Substitutions in a nanobody directed at a DUF4375 domain-containing protein from Pseudomonas

The target is a DUF4375 domain-containing protein from Pseudomonas, and the binder is a nanobody; both chains are numbered sequentially.

Target sequence: MQQSPYVIHREILLNGMYGTAYLLQELVLYQLDPGRYTFDIDEHRGGFDSVHLQIYQDMKQWYWDNGPSSAGFKDVAEALQDRYTRQAQENLEELYLLRAMQPSDFPAEPGEIPADSHRHAVERAELLHREYVGKGFIDECTLPAAHPF

Starting nanobody sequence: QVQLQESGGGLVQAGGSLRLSCAASGRTFRNSGMGWFRQAPGKEREFVAAINWILDRTYDADSVKGRFAISRDNAKNTVYLQMNSLKPEDTAVYYCAAGFGSLSFLLGIDADYWGQGTQVTVSS

The structures described here are computed, and each effect is a structure prediction model's estimate of the interface, with no experiment behind it.

Round 1 applies N31S/R57F to the starting nanobody, which serves as the current lead. Asn31, in CDR1, rests against target Phe106 and its side chain hydrogen-bonds to the backbone of target Pro107. Arg57, in CDR2, forms a salt bridge with target Glu93. The pair is computed to be strongly unfavorable, and the current lead stays. The variant has no reliably modelled placement, so its new contacts cannot be read. One likely factor is charge: Phe57 is neutral and cannot replace the salt bridge to Glu93.

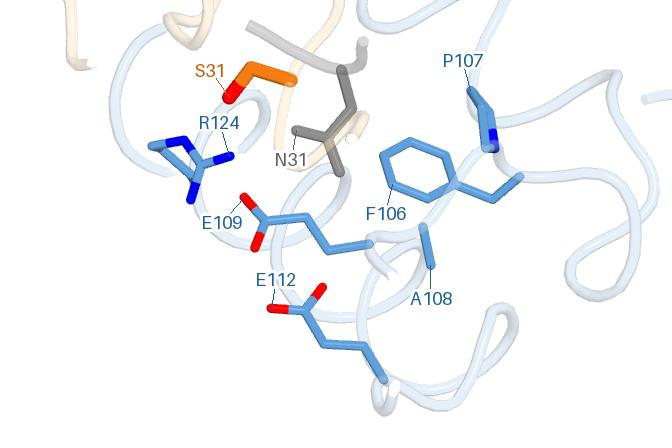
Close-up of N31S, with the old side chain in gray, the new one in orange and target residues, including Phe106, Pro107 and Glu109, in blue. These views use one predicted model apiece and draw its polar contacts as dashes; the text follows the consensus of the predictions, so the two can differ.

Round 2 tests R27Y/I54L. Arg27, in CDR1, lies against target Glu109 and forms a salt bridge with it. Ile54, in CDR2, contacts target Glu94, Leu97 and Leu98. Predicted affinity is lower than for the current lead, which is kept. Again the model does not settle on a dependable placement. I54L exchanges one aliphatic side chain for another of the same size, whereas Tyr27 lacks the charge that pairs with Glu109, which may account for part of the loss.

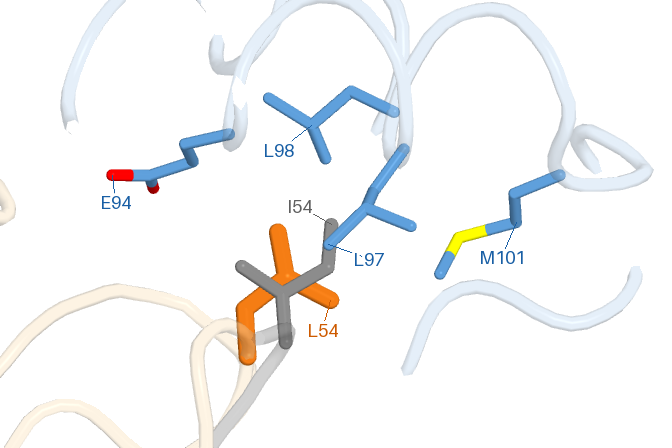
Close-up of I54L, with target Glu94, Leu97, Leu98 and Met101.

Round 3 combines N31G/N52Y/G101E. Asn31 makes the contacts with target Phe106 and Pro107 described above. Asn52, in CDR2, hydrogen-bonds to target Glu94, and Gly101, in CDR3, only grazes that same glutamate. The triple substitution is computed to be strongly unfavorable, so none of it is carried forward. No trustworthy contacts are available for the variant. A plausible contributor is G101E, which introduces a negative charge where the loop already runs close to the negative Glu94.

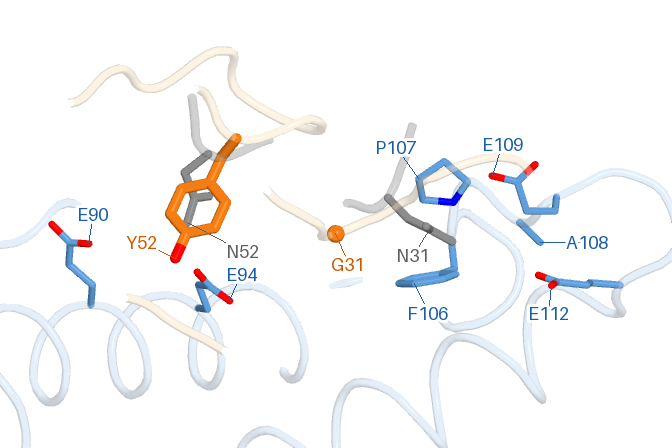
Close-up of N31G and N52Y, with target Glu90, Glu94, Phe106 and Pro107 among the residues drawn.

Round 4 returns to two positions with R27T/I54Y. In the current lead, Arg27 pairs with target Glu109, and Ile54 sits against target Glu94, Leu97 and Leu98. Predicted affinity is much lower, and the starting nanobody remains the lead. The modelled placement is too uncertain to show what replaces these contacts. Tyr54 is considerably larger than isoleucine and carries a polar hydroxyl, so it may suit the space beside the two leucines poorly.

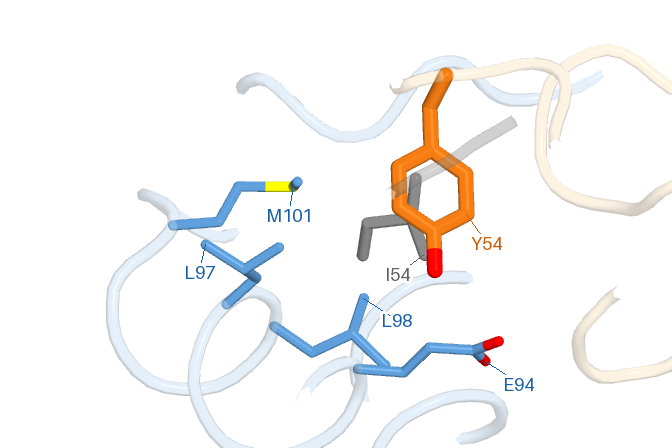
Close-up of I54Y, with target Glu94, Leu97, Leu98 and Met101.

Round 5 changes three CDR3 residues, F100Y/S102G/L107R. Phe100 lies on target Arg124 and hydrogen-bonds to it through its own backbone. Ser102 has only a marginal contact with target Glu94, and Leu107 rests on target Arg83. The combination is computed to be strongly favorable, and Tyr100, Gly102 and Arg107 all carry forward in a new lead. The nanobody shifts on the target. Tyr100 now contacts His120, the backbone of Gly102 hydrogen-bonds to Glu94, and Arg107 lies against Tyr22 and forms a salt bridge with Glu26, although it also comes near the like-charged Lys135. Framework Glu44 gains hydrogen bonds to Gly19 and Thr20, while Arg27 gives up its salt bridge with Glu109. The new charge pairing at Arg107 probably helps, but the three substitutions arrive together and their shares cannot be separated.

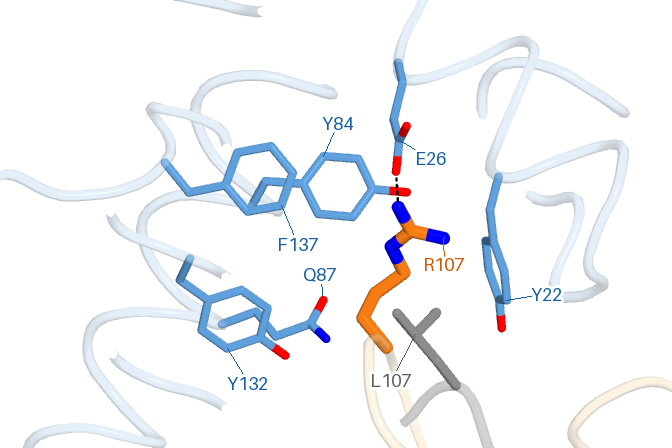
Close-up of L107R, with target Tyr22, Glu26, Tyr84 and Gln87 among the residues drawn.

Round 6 tests T28R/R107K/D112S on this new lead. Thr28, in CDR1, has slight contact with target Glu109 and Glu112. Arg107 holds the salt bridge with target Glu26 and the contact with Tyr22, and Asp112, also in CDR3, forms a salt bridge with target Arg124. The set is computed to be unfavorable, and the lead is unchanged. Arg28 hydrogen-bonds to Glu112 through its backbone, and neighboring Arg30 gains a salt bridge with Glu109. Lys107 touches Tyr22 and Tyr84 but is not seen pairing with Glu26, and Ser112 has no lasting contact. Two salt bridges lost against one gained is a reasonable, if partial, explanation.

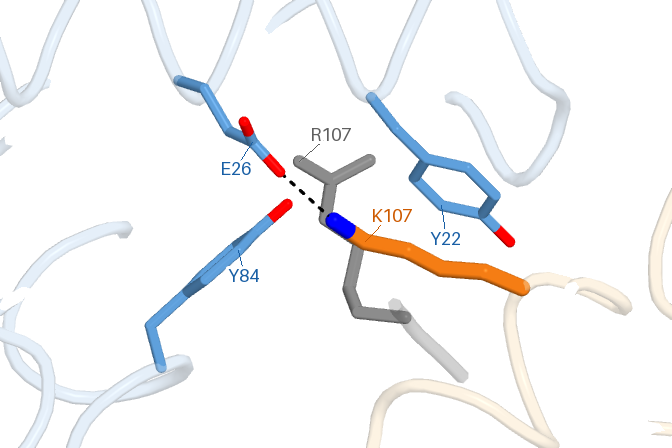
Close-up of R107K, with target Tyr22, Glu26 and Tyr84.

Round 7 groups L55I/Y100W/R107K. Leu55, in CDR2, lies across target Glu90, Glu93 and Glu94; Tyr100 contacts target His120; Arg107 pairs with target Glu26. Predicted affinity falls far below that of the current lead, which stands. Ile55 keeps its three glutamates and adds Leu97, and Trp100 reaches Glu94, Ala121 and Arg124. Lys107, however, moves to Gln87, and in the shifted pose Glu44 loses its hydrogen bonds to Gly19 and Thr20. Added contact from the larger Trp100 apparently does not make up for these losses.

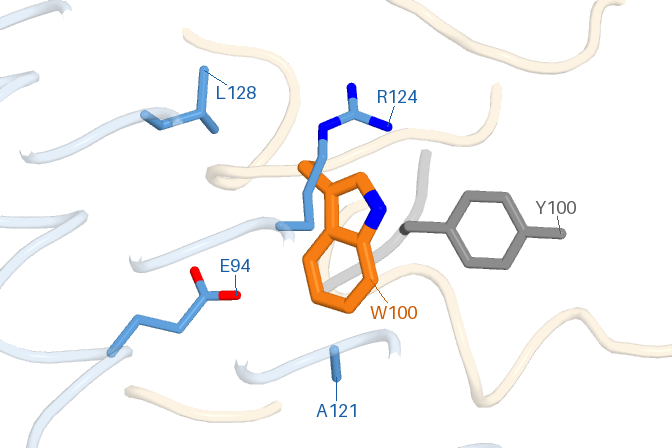
Close-up of Y100W, with target Glu94, Ala121, Arg124 and Leu128.

Round 8 examines N31L/I54Y/Y59N. Asn31 still contacts target Phe106 and hydrogen-bonds to the backbone of Pro107, Ile54 still sits on Glu94, Leu97 and Leu98, and Tyr59, in CDR2, hydrogen-bonds to target Glu90. The result is strongly unfavorable by computation, and nothing is retained. Leu31 finds no steady partner, Tyr54 turns up against Phe106 instead of the leucines, and Asn59 has only a trace of contact with Glu90. The pose moves, costing Leu55 its contacts with Glu90 and Glu93. Asparagine is shorter than tyrosine, which may be why the hydrogen bond at position 59 disappears.

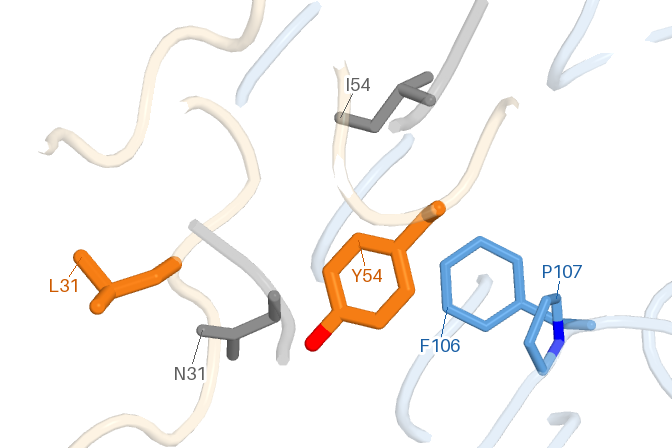
Close-up of I54Y and N31L, with target Phe106 and Pro107.

Round 9 introduces two histidines, R57H/Y59H. In the current lead Arg57 forms salt bridges with both target Glu90 and target Glu93, and Tyr59 hydrogen-bonds to Glu90. Predicted affinity is much lower, and the lead persists. His57 has little more than a glancing contact with Glu90, and His59 has no stable one. The pose shifts: Arg27 regains its salt bridge with Glu109, but Glu44 loses its bonds to Gly19 and Thr20. Histidine is mostly neutral near physiological pH, so it is likely a weak stand-in for arginine between two glutamates.

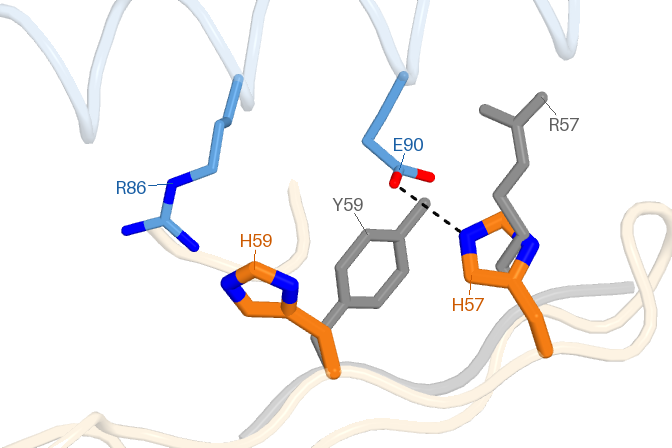
Close-up of R57H and Y59H, with target Arg86 and Glu90.

Round 10 pairs R27I/R57S. Arg27 now lies against target Glu112, and Arg57 bridges target Glu90 and Glu93. This substitution pair is computed to be strongly unfavorable, leaving the current lead in place. The model offers no dependable pose from which to read new contacts. Both replacements are uncharged, and the loss of positive charge facing these glutamates is a likely contributor.

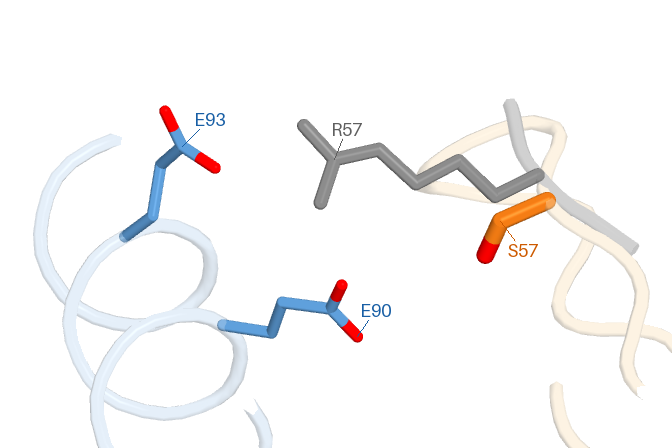
Close-up of R57S, with target Glu90 and Glu93.

Round 11 applies R107H/I109Y within CDR3. Arg107 makes the salt bridge with target Glu26 and lies on Tyr22, while Ile109 has no steady contact with the target. Predicted affinity drops by a large margin, and both substitutions are set aside. The new side chains are far from idle: His107 touches and hydrogen-bonds to Gln87 and Tyr132, and Tyr109 contacts Leu128 and hydrogen-bonds to Glu131. Yet the pose shifts, and the Glu26 salt bridge and the Glu44 hydrogen bonds vanish. The new hydrogen bonds seem not to compensate for the lost charge pairing.

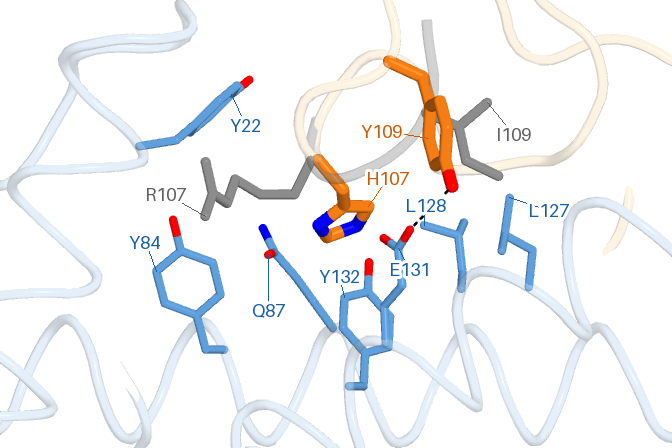
Close-up of R107H and I109Y, with target Gln87, Leu128, Glu131 and Tyr132 among the residues drawn.

Round 12 tests R57Y/G102A/S104E. Arg57 bridges target Glu90 and Glu93, the backbone of Gly102 hydrogen-bonds to target Glu94, and Ser104, in CDR3, skims target Leu128. The trio is computed to be strongly unfavorable, and the lead does not change. Tyr57 stays on Glu90 and hydrogen-bonds to Glu93, and Glu104 forms a salt bridge with Arg124. Ala102 loses its contact, and Arg107 leaves Tyr22 for Phe137. Tyrosine can hydrogen-bond to a glutamate but cannot neutralize it, which may explain part of the deficit.

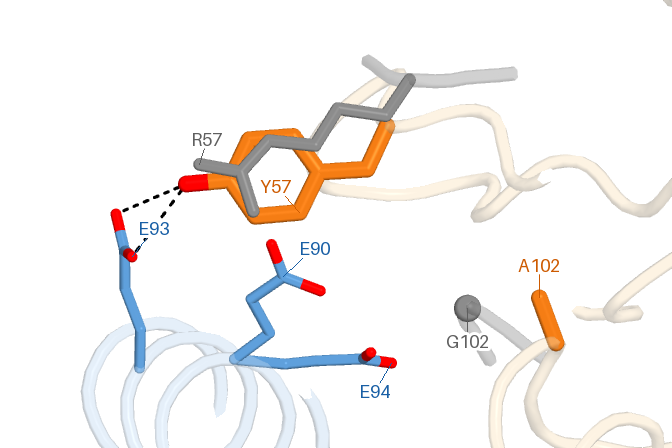
Close-up of R57Y and G102A, with target Glu90, Glu93 and Glu94.

Round 13 makes T28S/G101I. Thr28 has slight contact with target Glu109 and Glu112, and Gly101 the same with target Glu94. Predicted affinity is again much lower, so the lead is kept. The contacts do not explain this. Ser28 hydrogen-bonds to Glu109 through its backbone, Arg27 recovers its salt bridge with Glu109, Asp110 gains one with Arg124, and Ile101 still merely grazes Glu94.

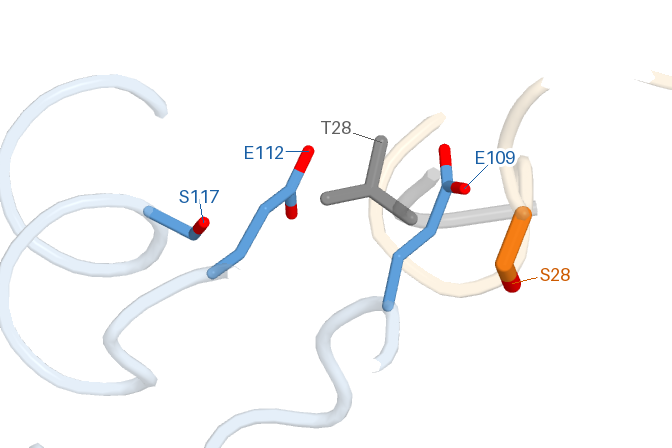
Close-up of T28S, with target Glu109, Glu112 and Ser117.

Round 14 tries F29S/S104E. Phe29, in CDR1, has minor contact with target Glu109, and Ser104 has the same with target Leu128. The pair is computed to be unfavorable, and the lead remains. Several hydrogen bonds appear in a shifted pose: Ser29 to the backbone of Pro107, Arg30 to His120 and Asn77 to Glu109. Against these, Glu44 loses its bonds to Gly19 and Thr20, and Glu104 sits near Glu90, where two negative charges probably repel.

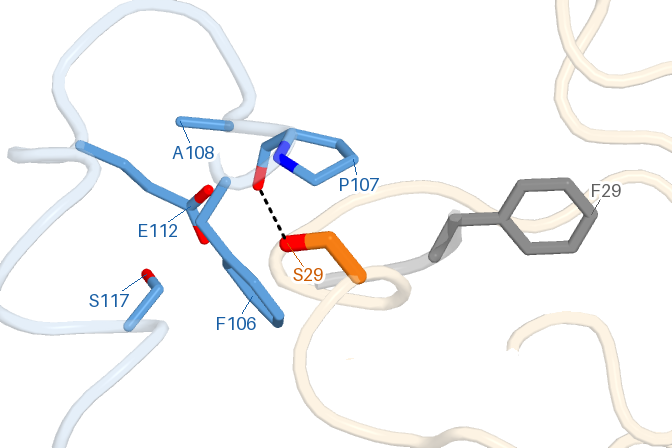
Close-up of F29S, with target Phe106, Pro107, Glu112 and Ser117 among the residues drawn.

Round 15 combines S104K/R107P/I109L. Ser104 only brushes target Leu128, Arg107 pairs with target Glu26, and Ile109 lacks a steady contact. Predicted affinity is far lower, and no substitution is adopted. Lys104 forms a salt bridge with Glu94 and touches Leu128, Leu109 lies on Arg124 and Leu128, and Pro107 rests on Tyr22 and Tyr84. The Glu44 hydrogen bonds are lost. Proline has no charge to offer Glu26, a likely cost that the new salt bridge elsewhere does not appear to repay.

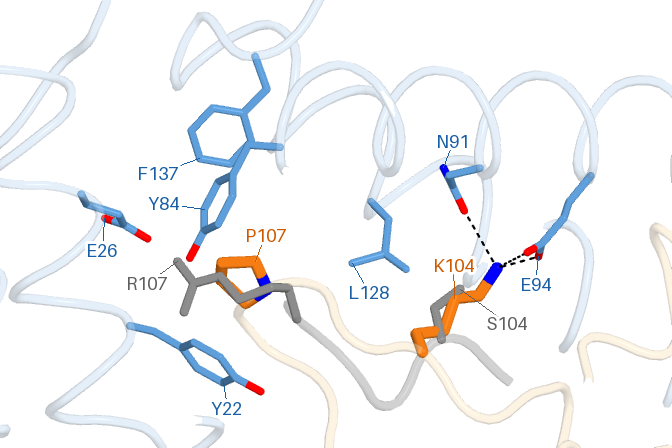
Close-up of R107P and S104K, with target Tyr22, Glu26, Tyr84 and Glu94 among the residues drawn.

Round 16 tests I54M/R107L. Ile54 occupies its place on target Glu94, Leu97 and Leu98, and Arg107 its place by Tyr22 and Glu26. The outcome is computed to be strongly unfavorable, and the current lead holds. Met54 keeps all three of isoleucine's contacts. Leu107 makes only faint contact with several residues, among them Tyr22, Tyr84 and Gln87, and the pose shifts with loss of the Glu44 hydrogen bonds. The missing charge at position 107 is the more visible change, though the pair does not isolate it.

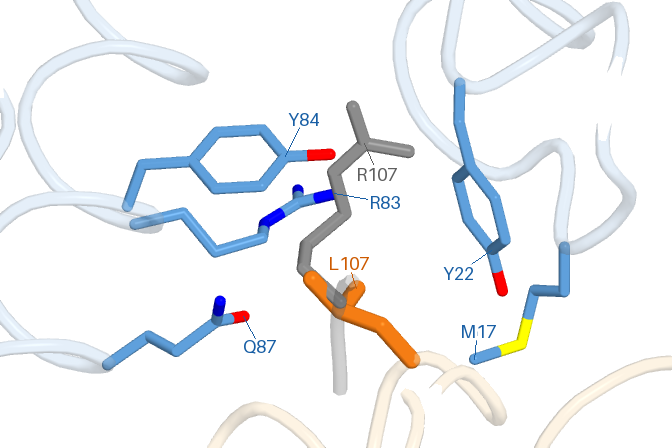
Close-up of R107L, with target Met17, Tyr22, Arg83, Tyr84 and Gln87.

Round 17 applies T28S/I54N. Thr28 is only lightly engaged with target Glu109 and Glu112, while Ile54 lies on target Glu94, Leu97 and Leu98. Predicted affinity is much lower, and the lead is retained. The variant's placement is not modelled with confidence. Asparagine is polar, so it is probably a poor partner for the two leucines.

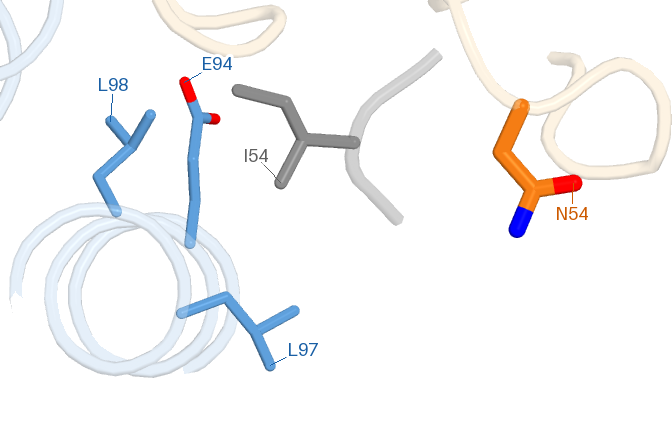
Close-up of I54N, with target Glu94, Leu97 and Leu98.

Round 18 pairs N31L/L103M. Asn31 contacts target Phe106 and hydrogen-bonds to the backbone of Pro107, whereas Leu103, in CDR3, has no steady contact in the current lead. The pair is computed to be favorable, and Leu31 and Met103 join the lead. Leu31 loses the contacts of Asn31 without finding others, while Met103 settles on Glu90 and Asn91. Methionine's longer, flexible side chain may help it reach them, though the effect of each substitution is not isolated.

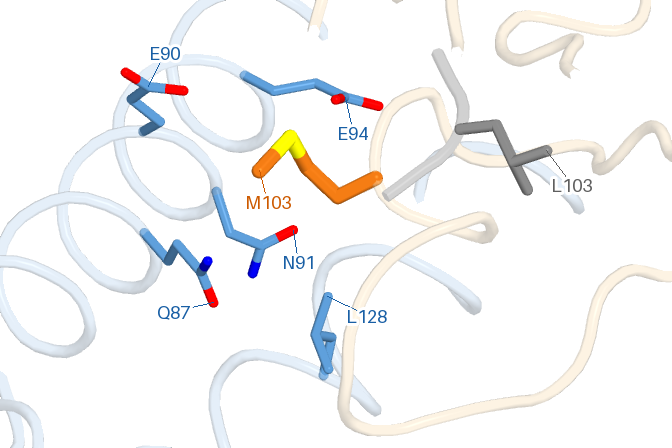
Close-up of L103M, with target Gln87, Glu90, Asn91, Glu94 and Leu128.

The design from round 18 is the overall best, with predicted affinity far higher than that of the starting nanobody. It carries N31L/F100Y/S102G/L103M/L107R.

Final nanobody sequence: QVQLQESGGGLVQAGGSLRLSCAASGRTFRLSGMGWFRQAPGKEREFVAAINWILDRTYDADSVKGRFAISRDNAKNTVYLQMNSLKPEDTAVYYCAAGYGGMSFLRGIDADYWGQGTQVTVSS

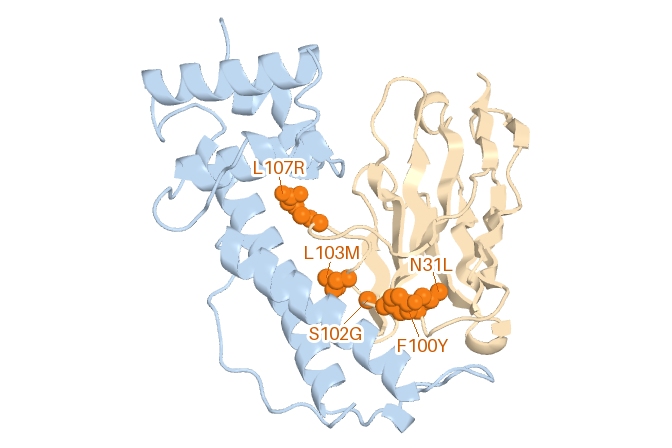
The whole final complex, with the target in pale blue, the binder in pale orange and the side chains that differ from the start as orange spheres.

The predictions favor a binder that answers this target's acidic surface with well-placed positive charge. Every round changes more than one position, so these lessons are tendencies rather than isolated effects. At position 57, arginine facing target Glu90 and Glu93 is favored; Phe, His, Ser and Tyr all appear in unfavorable sets. At position 107, arginine pairs with target Glu26 beside Tyr22, and no set replacing it with Lys, His, Pro or Leu improves the lead. Position 54 favors isoleucine against target Leu97 and Leu98: Tyr and Asn fare poorly, and even Leu and Met occur only in losing combinations.

Tyr59, hydrogen-bonded to target Glu90, is best left alone, since neither Asn nor His keeps that bond. In CDR3, Tyr100, Gly102 and Met103 belong to the favored design, with Gly102 bonding to target Glu94 through its backbone. Framework Glu44 is worth protecting too, as its hydrogen bonds to target Gly19 and Thr20 disappear in many of the unfavorable poses. Position 31 is more tolerant: Leu31 loses in one combination and wins in another, without touching the target in either.

What to avoid is added negative charge near target Glu90 and Glu94, as with Glu101 or Glu104, although neither is tested alone. New contacts are also no guarantee: Tyr109 and Lys104 both gain them in sets that give up Arg107, and both sets are predicted to bind much less well.